The target is the SnoaL-like domain-containing protein from Teratosphaeriaceae.

Target sequence: MKLPTLPALAASVLPITGSTALCLLPSDATTLSTNFGKLVSNYSNKLANETLTANFIDHCESVNTLMNAGGTAPHALLGDTFSSRAAFEAASAAQPSEPFAVQNMWYNCDTITVRWESAQTPQPVVGISVLHTKFTGVLGNPSLFQIDEAFDSGAWLVNLGIFKPASSKKEKREVVFEG

Starting binder sequence: GPDIYDAYKSFKTKKDFLKWVLDNLGFSEEQKEIVRKAVEIYLEDSGDEDNDKLDEEFLPVLIFLYVMLRNRRR

In silico complex, binder last:
């Protein structure tokens, strides 16, 4: 049994390389933010598999609030919303598409922040999502391994018919939850 | 409305819990098919098609679908 070793002189090509932190290019940030929006507005499993890591984690306190509507939660507000890509895909594939428009986008070396609007009726929903990226493989494109996000869950509860805000004038004086 | 979390605690298998969800939450037949397809997607991507043991990732999916598809049960 022999380990192949190169002579020290041949180590003129001896870069001591640790892992190199690859940074997002502008096109990576645009592609990832666009694909994130498409998972909401035109979902497909193929896109989710191409965009998300298998161990993807969705942290969305606003979705946790929606799931806990009307009671104390089995789902901790600050806990994982979906703790795998499989769970995210199952949930996303089963719900109707919603409009999605990027209003603003910022990025640094490994993170994209998106302010967005979903033009739902009667209430548009605005949110902010922080997309955490990593490069997979030697020359792989970046993927999302985690999203942290919040949006106007009150507006979404109105759109679901669960929450009725008080009138701004003389119509109603109280908030009503149906159920 | 039915307390999905309390029901979840009384089952040991995905199959039995899913049956309870489909039978007790007032889904239309069209909505039941949507839920069944979502579970198939979950099992396929997770690689757990042969693992019927109930797990913590499964519950949030079904709670989410109840809220989003049903809107509120009457």
């Amino acid at each position: 049994m022999k380990l192949p070793t190169l002579p020290a002189l041949a180590a003129s090509v001896l870069p001591i390389t640790g892992s190199t932190a690859l940074c997002l290019l502008p096109s990576d940030a645009t592609t990832l933010s666009t694909n994130f929006g498409k998972l909401v507005s035109n979902y497909s499993n193929k896109l989710a598999n191409e965009t998300l890591t298998a161990n993807f984690i969705d942290h969305c306190e606003s979705v946790n609030t929606l799931m806990n509507a009307g009671g104390t939660a089995p789902h901790a507000l600050l806990g994982d919303t979906f703790s795998s890509r499989a769970a995210f895909e199952a949930a996303s594939a089963a719900q109707p598409s919603e409009p999605f428009a990027v209003q603003n986008m910022w990025y640094n070396c490994d993170t994209i922040t998106v302010r967005w609007e979903s033009a739902q009726t009667p209430q548009p929903v605005v949110g902010i999502s922080v997309l955490h990226t990593k490069f997979t493989g030697v020359l792989g494109n970046p993927s999302l391994f985690q999203i942290d996000e919040a949006f106007d869950s009150g507006a979404w509860l109105v759109n679901l018919g669960i929450f009725k805000p008080a009138s701004s004038k003389k119509e109603k004086r109280e908030v009503v939850f149906e159920g | 409305g039915p307390d999905i979390y309390d029901a979840y605690k009384s089952f040991k298998t995905k199959k039995d819990f899913l049956k309870w969800v489909l039978d007790n939450l007032g889904f239309s037949e069209e909505q039941k098919e949507i839920v069944r397809k979502a579970v198939e997607i979950y099992l396929e991507d997770s690689g757990d098609e042969d693992n019927d043991k109930l797990d913590e990732e499964f519950l949030p999916v079904l709670i989410f679908l109840y809220v989003m598809l049903r809107n509120r049960r009457r």

No binder described here has been made or tested in a laboratory: every structure is a computed model, and every effect on binding is a prediction.

## Val61, Ile63 and Phe64

What happens when V61I/I63Q/F64Y changes three residues on helix 4 of the starting binder, the first working design?

The predicted effect is close to neutral, so the working design stays as it is. Ile61 still rests against the target's Ala87 and Ala90 but loses Val61's contact with Phe82. Gln63 gives up Met67 for a hydrogen bond to His75. Tyr64 keeps all of Phe64's neighbors, including Met67 and Phe82, and adds a hydrogen bond to Gln95. Elsewhere, binder Asp45 loses its salt bridge with Arg85 and its hydrogen bond to the backbone of Ala86. The new polar contacts may roughly offset those losses.

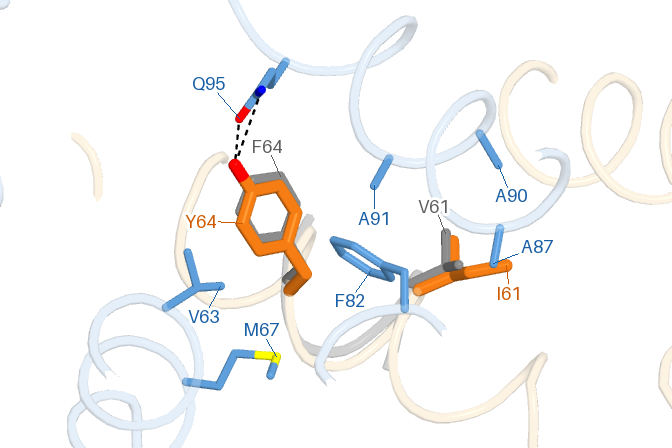
V61I and F64Y near the target's Val63, Met67, Phe82, Ala87, Ala90, Ala91 and Gln95, with old side chains in gray, new ones in orange and target residues in blue. Throughout, dashed lines are the polar contacts of just the one model drawn; the description keeps to bonds found in a majority of the models.

## Val61 and Met68

And if V61I is paired with M68Q, further along helix 4?

This variant is expected to hurt binding badly, and it is not carried forward. In the working design, Val61 touches the target's Phe82, Ala87 and Ala90, while Met68 lies against Trp156 and Leu160. The model finds no dependable placement for the variant, so its new contacts cannot be read. Since V61I is also part of the nearly neutral first variant, M68Q is the likelier problem: a polar side chain probably suits the greasy surface of Trp156 and Leu160 less well than methionine.

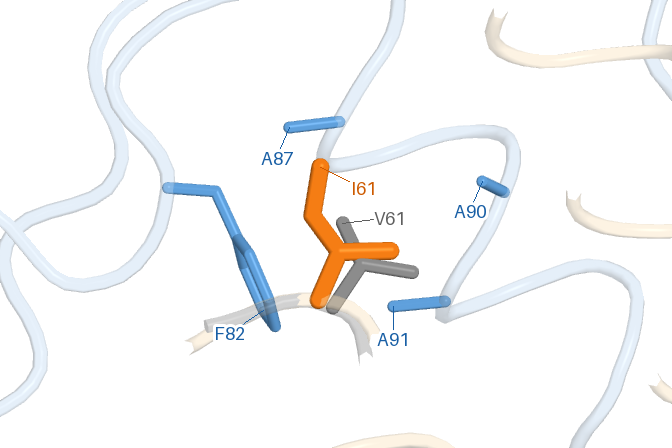
V61I laid onto the earlier design's pose, near the target's Phe82, Ala87, Ala90 and Ala91.

## Tyr5, Tyr42 and Leu65

Can the binder take Y5L/Y42K/L65D, one change each on helices 1, 3 and 4?

Predicted affinity falls sharply, and the working design is kept. Before the changes, Tyr5 has no lasting contact with the target, Tyr42 covers Ala86 and Ala87, and Leu65 sits against Ala94. Afterwards the binder's position is too uncertain to say what replaces them. Lys42 and Asp65 would put charges where the target offers mostly nonpolar alanine, a plausible cause, though the three changes cannot be separated.

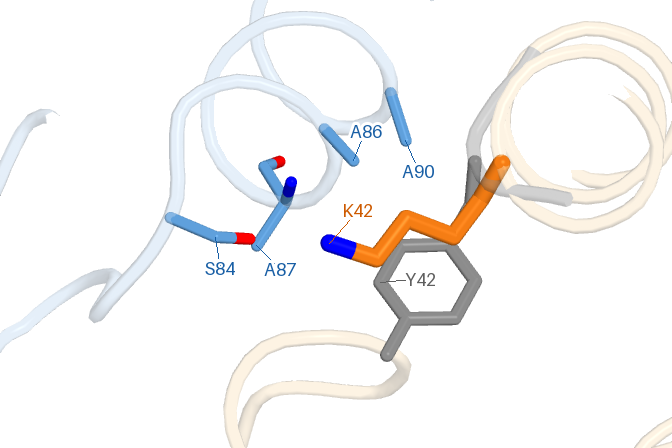
Y42K laid onto the earlier design's pose, near the target's Ser84, Ala86, Ala87 and Ala90.

## Ile63 and Phe64

What does I63Q/F64Y do on helix 4 when Val61 is left alone?

The pair is predicted to be harmless but no real gain, so neither change is adopted. Gln63 keeps Ile63's contact with the target's Met67, reaches Thr72 and forms a hydrogen bond to His75. Tyr64 holds the whole of Phe64's old neighborhood, from Val63 to Gln95, and hydrogen-bonds to Gln95. Both residues can probably be polar here because each keeps its nonpolar contacts while finding a polar partner.

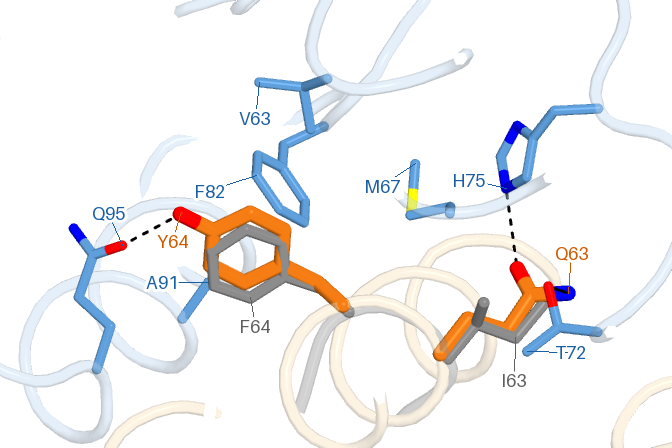
I63Q and F64Y near the target's Val63, Met67, Thr72, His75, Phe82, Ala91 and Gln95.

## Ala38 and Arg72

How does the working design respond to A38K/R72N, on helix 3 and in the loop after helix 4?

The modelled interaction gets much weaker, and both changes are dropped. Ala38 fits against the target's Ala90, whereas Arg72 has no steady partner at this stage. No trustworthy pose emerges for the variant, leaving the fate of either position open. The larger concern is probably Lys38, which would bring a long, charged side chain to a spot where two small alanines meet, but R72N is not ruled out.

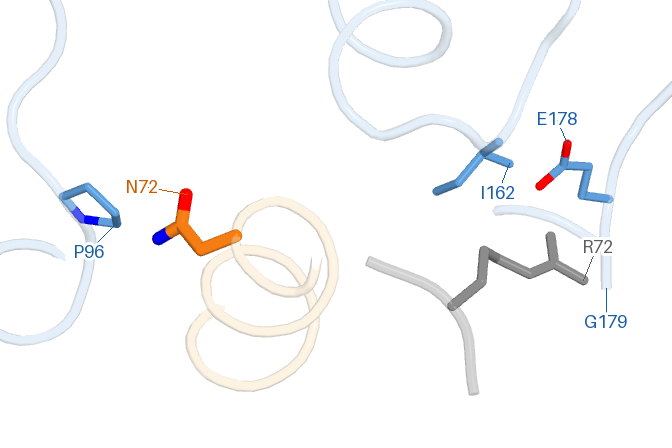
R72N laid onto the earlier design's pose, near the target's Pro96, Ile162, Glu178 and Gly179.

## Asp6, Val61 and Phe64

What if D6G, on helix 1, joins V61I/F64Y on helix 4?

Here the predicted effect is clearly positive, and all three changes enter the working design. Residue 6 touches nothing on the target before or after. Ile61 keeps Ala87 and Ala90 but not Phe82, and Tyr64 retains Phe64's contacts while adding the hydrogen bond to Gln95. Glu57 gains a hydrogen bond to Ser83, and Pro60 loses Phe82. Tyrosine's mix of aromatic ring and polar group may help, but V61I/F64Y brought no gain alongside I63Q, so the contacts do not fully explain the improvement.

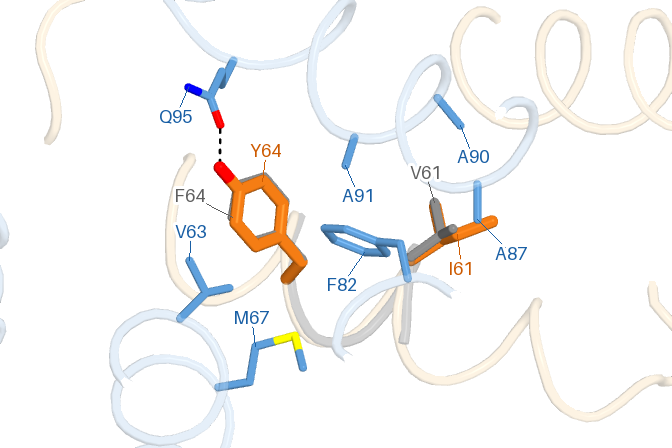
V61I and F64Y near the target's Val63, Met67, Phe82, Ala87, Ala90, Ala91 and Gln95.

## Ile34 and Ile63

Does I34T/I63Q, on helices 3 and 4, suit this updated design?

Yes: predicted affinity rises plainly, and both changes are carried forward. Thr34 stays against the target's Ala94, just as Ile34 did. Gln63 trades Ile63's firm contact with Met67 for light touches on Met67, Thr72, Ala73 and His75, and nearby Val67 gains Leu66. Glutamine may be more at home than isoleucine beside polar Thr72 and His75. Still, I63Q looked neutral in earlier combinations, and this variant does not show how much of the gain belongs to Thr34.

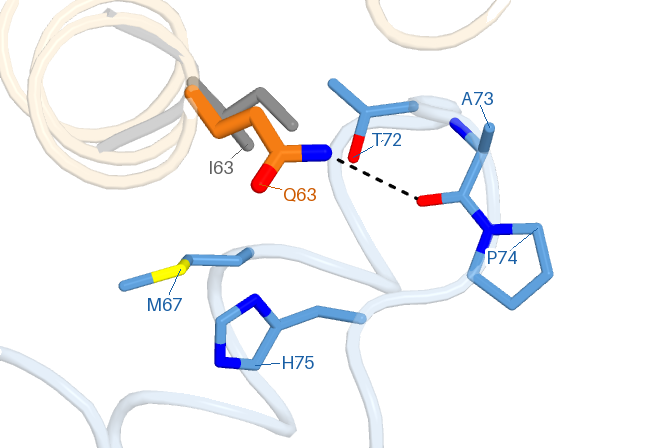
I63Q near the target's Met67, Thr72, Ala73, Pro74 and His75.

## Tyr5, Asp23 and Met68

What follows from Y5V/D23K/M68Q, spread over helices 1, 2 and 4?

Binding is predicted to suffer heavily, so the working design is unchanged. Tyr5 now rests on the target's Ala73, a contact that thins with Val5. Residue 23 has no steady partner in either form. Met68 sits firmly against Trp156 and Leu160, while Gln68 only grazes them, along with Leu66 and Gln95. Ile41 also loses Glu89 and Ala90, and Asp45 its salt bridge with Arg85, despite new contacts from Glu57 and Pro60. As before, glutamine is probably too polar for Met68's place, though it again comes with other changes.

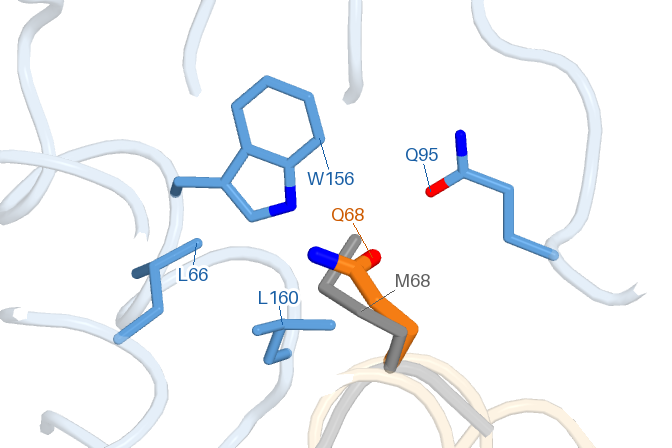
M68Q near the target's Leu66, Gln95, Trp156 and Leu160.

## Ile4, Ile41 and Glu57

Could I4A/I41F/E57S work, with one change on each of helices 1, 3 and 4?

It is expected to hurt a great deal, and none of it is kept. In the working design, Ile4 touches the target's Thr72, Ile41 lies among Asn45, Glu89 and Ala90, and Glu57 hydrogen-bonds to Ser83 and Ser84. With the changes, the modelled complex is no longer reliable enough to compare contacts. Phe41 may simply be too bulky for isoleucine's place, but the smaller Ala4 and Ser57 could share the blame.

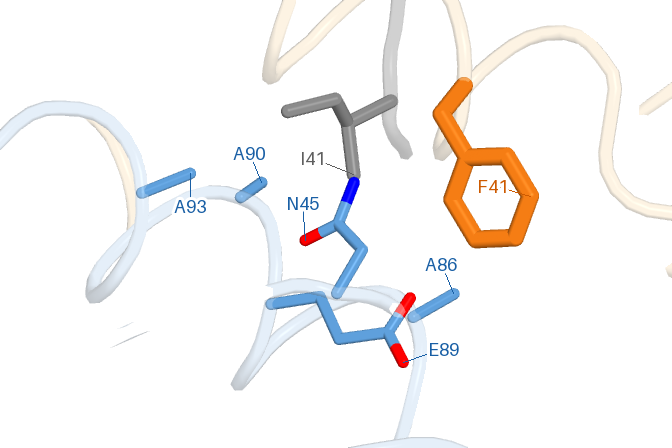
I41F near the target's Asn45, Ala86, Glu89, Ala90 and Ala93.

## Pro60, Tyr64 and Arg70

How does P60A/Y64T/R70V fare, with two changes on helix 4 and one in the loop beyond it?

The predicted effect is strongly negative, and the working design stands. Ala60 still brushes the target's Met67, Thr81 and Phe82 but misses His75. Thr64 holds on to Phe82 and Ala91 only, giving up Val63, Met67 and Gln95, including the hydrogen bond. Val70 loses Arg70's light touches on Leu160 and Ile162. The small, nonaromatic threonine probably cannot fill tyrosine's place, although the other two changes are not cleared by this variant.

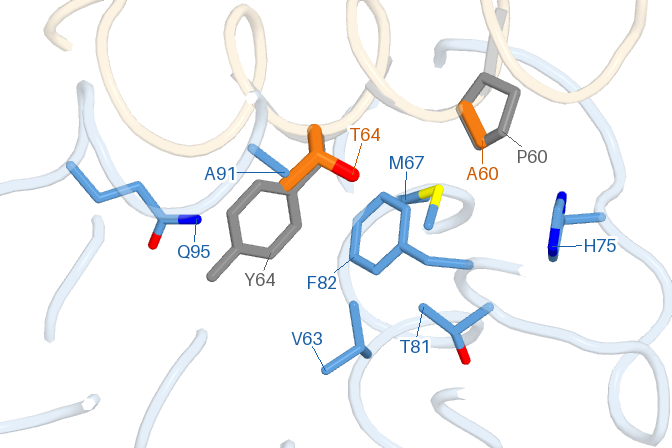
P60A and Y64T near the target's Val63, Met67, His75, Thr81, Phe82, Ala91 and Gln95.

## Glu57 and Pro60

Is there anything to gain from E57D/P60A, both on helix 4?

Very little changes in the prediction, so the working design is retained. Asp57 still hydrogen-bonds to the target's Ser83, now at its backbone, and to Ser84, and it also touches Ala87. Ala60 settles against Phe82, as does Ile61, but Asp45 loses its salt bridge with Arg85 and its bond to the backbone of Ala86. Aspartate probably substitutes well because it carries the same charge as glutamate and can still bond to the serines.

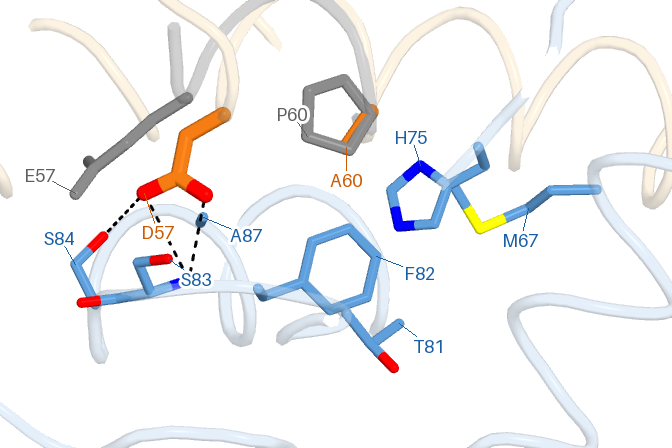
E57D and P60A near the target's Met67, His75, Thr81, Phe82, Ser83, Ser84 and Ala87.

## Tyr64 and Arg72

What becomes of the design with Y64L/R72F, on helix 4 and in the following loop?

A large loss of affinity is predicted, and both changes are set aside. Tyr64 touches the target's Val63, Met67, Phe82, Ala91 and Gln95, with a hydrogen bond to the last. Arg72, in the current design, forms a salt bridge with Glu98 and lies against Leu160. The variant's pose is too unsure to show what remains. Neither Leu64 nor Phe72 can supply the lost polar interactions, which probably matters, but the two effects cannot be told apart.

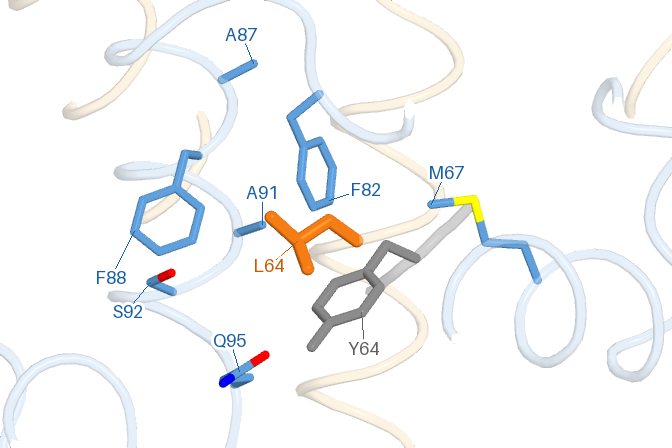
Y64L laid onto the earlier design's pose, near the target's Met67, Phe82, Ala87, Phe88, Ala91, Ser92 and Gln95.

## Pro60 and Leu65

Do smaller side chains serve helix 4, as in P60A/L65A?

They are predicted to be harmless, with no clear benefit, so the working design does not change. Ala60 keeps faint contact with the target's Met67 and Phe82, and Ala65 only skims Ala94, where Leu65 sat more firmly. Ala38 picks up Ala94, Glu57 gains Ala87 and Met68 gains Gln95, while Ile4 loses Thr72 and Ile41 loses Ala90. Alanine is probably tolerated because it remains nonpolar, and neighboring contacts may make up for its size.

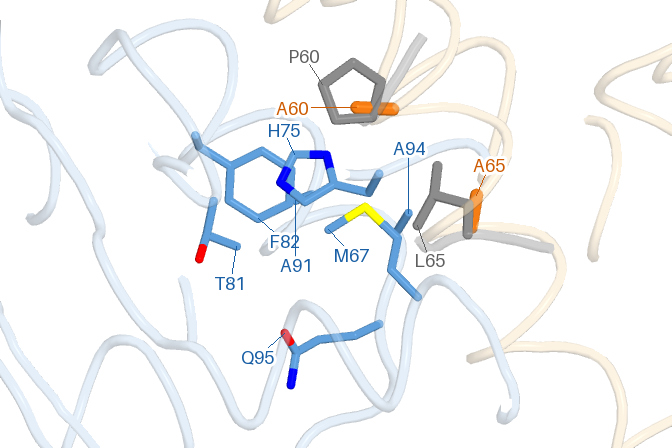
P60A and L65A near the target's Met67, His75, Thr81, Phe82, Ala91, Ala94 and Gln95.

## Tyr42 and Pro60

What does Y42F/P60D bring, on helices 3 and 4?

Predicted affinity falls, plainly though not drastically, and the variant is rejected. Phe42 covers the target's Ala86 and Ala87 just as Tyr42 did. Asp60 grazes Met67 and His75 but no longer meets Thr81 or Phe82. Ile41 and Ile61 both lose Ala90, and Leu65 loses Ala94. A charge beside nonpolar Met67 is a likely weakness, since uncharged Ala60 was tolerated in two variants, but Y42F may contribute too.

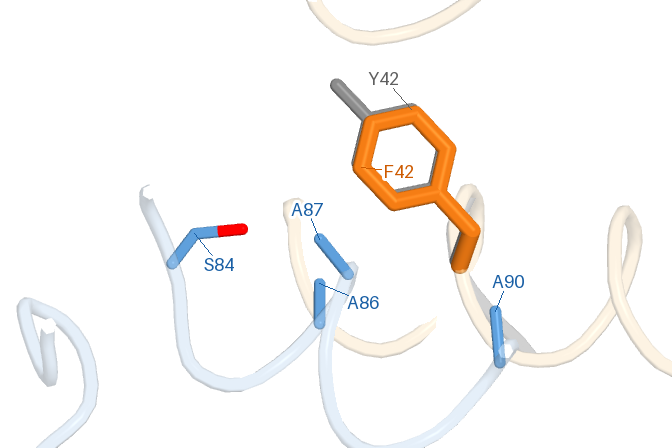
Y42F near the target's Ser84, Ala86, Ala87 and Ala90.

## Glu33 and Asp45

Can the charge at position 45 be reversed, as in E33P/D45R on helix 3?

The modelled interaction becomes far weaker, and the working design is kept. Residue 33 has no steady target contact in either form. Asp45 pairs with the target's Arg85 and hydrogen-bonds to the backbone of Ala86, despite lying near like-charged Glu89. Arg45 pairs with Glu89 instead and loses the other two partners. Ile41 also loses Glu89 and Ala90, while Pro60, Gln63 and Leu65 gain contacts. Placing an arginine near Arg85 is probably unfavorable, though a proline within a helix could also do harm.

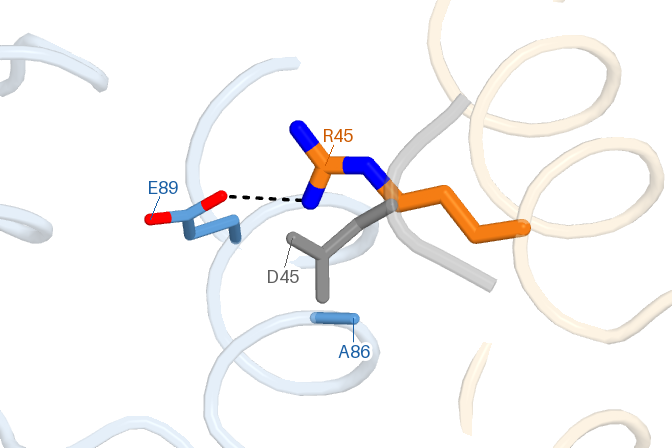
D45R, with the old binder laid onto the new pose, near the target's Ala86 and Glu89.

## Asp3 and Ile41

And D3Y/I41T, in the loop at the start of the binder and on helix 3?

The outcome is predicted to be much worse, so neither change is adopted. Tyr3 finds a new contact with the target's Pro74, as does Tyr5. Thr41, however, keeps none of Ile41's contacts with Asn45, Glu89 and Ala90, and Asp45 loses Arg85 and Ala86. Threonine is smaller and more polar than isoleucine, which probably leaves this part of helix 3 poorly anchored; the new contacts near Pro74 do not make up for it.

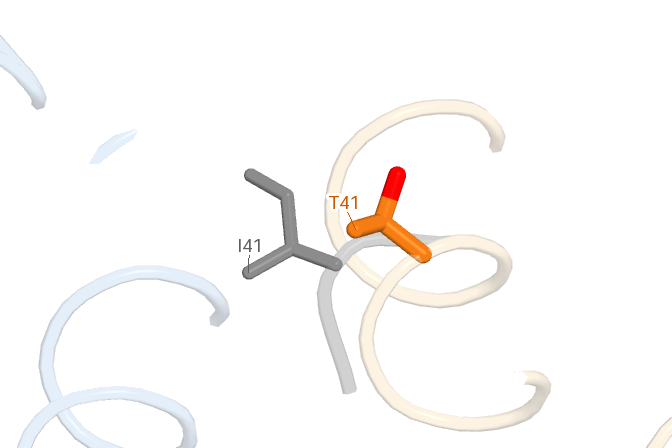
I41T, with the old binder laid onto the new pose and no target residue close enough to be drawn.

## The resulting design

Which binder is best overall?

It is the working design reached with I34T/I63Q, which differs from the starting binder by D6G/I34T/V61I/I63Q/F64Y. Its predicted affinity is far higher than the start's.

Final binder sequence: GPDIYGAYKSFKTKKDFLKWVLDNLGFSEEQKETVRKAVEIYLEDSGDEDNDKLDEEFLPILQYLYVMLRNRRR

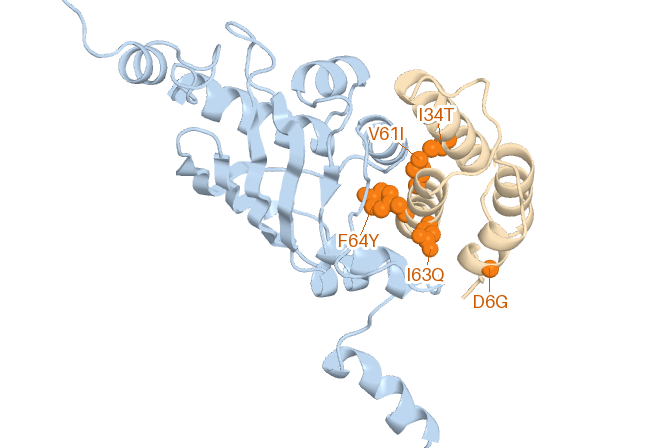
The whole final complex, with the target in pale blue, the binder in pale orange and the side chains that differ from the start as orange spheres.

## What the target favors

What do the predictions favor in a binder for this target?

On helix 4, they favor an aromatic residue at 64, best seen as tyrosine, which adds a hydrogen bond to Gln95; variants with threonine or leucine there do badly. Position 68 favors a nonpolar methionine against Trp156 and Leu160, and both variants with glutamine fail. Position 63 accepts glutamine near Thr72 and His75, and position 57 favors an acid facing Ser83 and Ser84.

On helix 3, isoleucine at 41 looks hard to replace, small alanine at 38 fits Ala90, and Tyr42 covers Ala86 and Ala87. Aspartate suits position 45 opposite Arg85, though two variants that lose this salt bridge score about level, so it may not be decisive. In the loop, Arg72 can pair with Glu98.

What is best avoided? Mainly charge against the nonpolar surface, as with lysine at 38 or 42 and aspartate at 60 or 65; alanine at 60 or 65 appears tolerable. Most of these changes were modelled in combination, so the lessons about single positions remain likely rather than settled.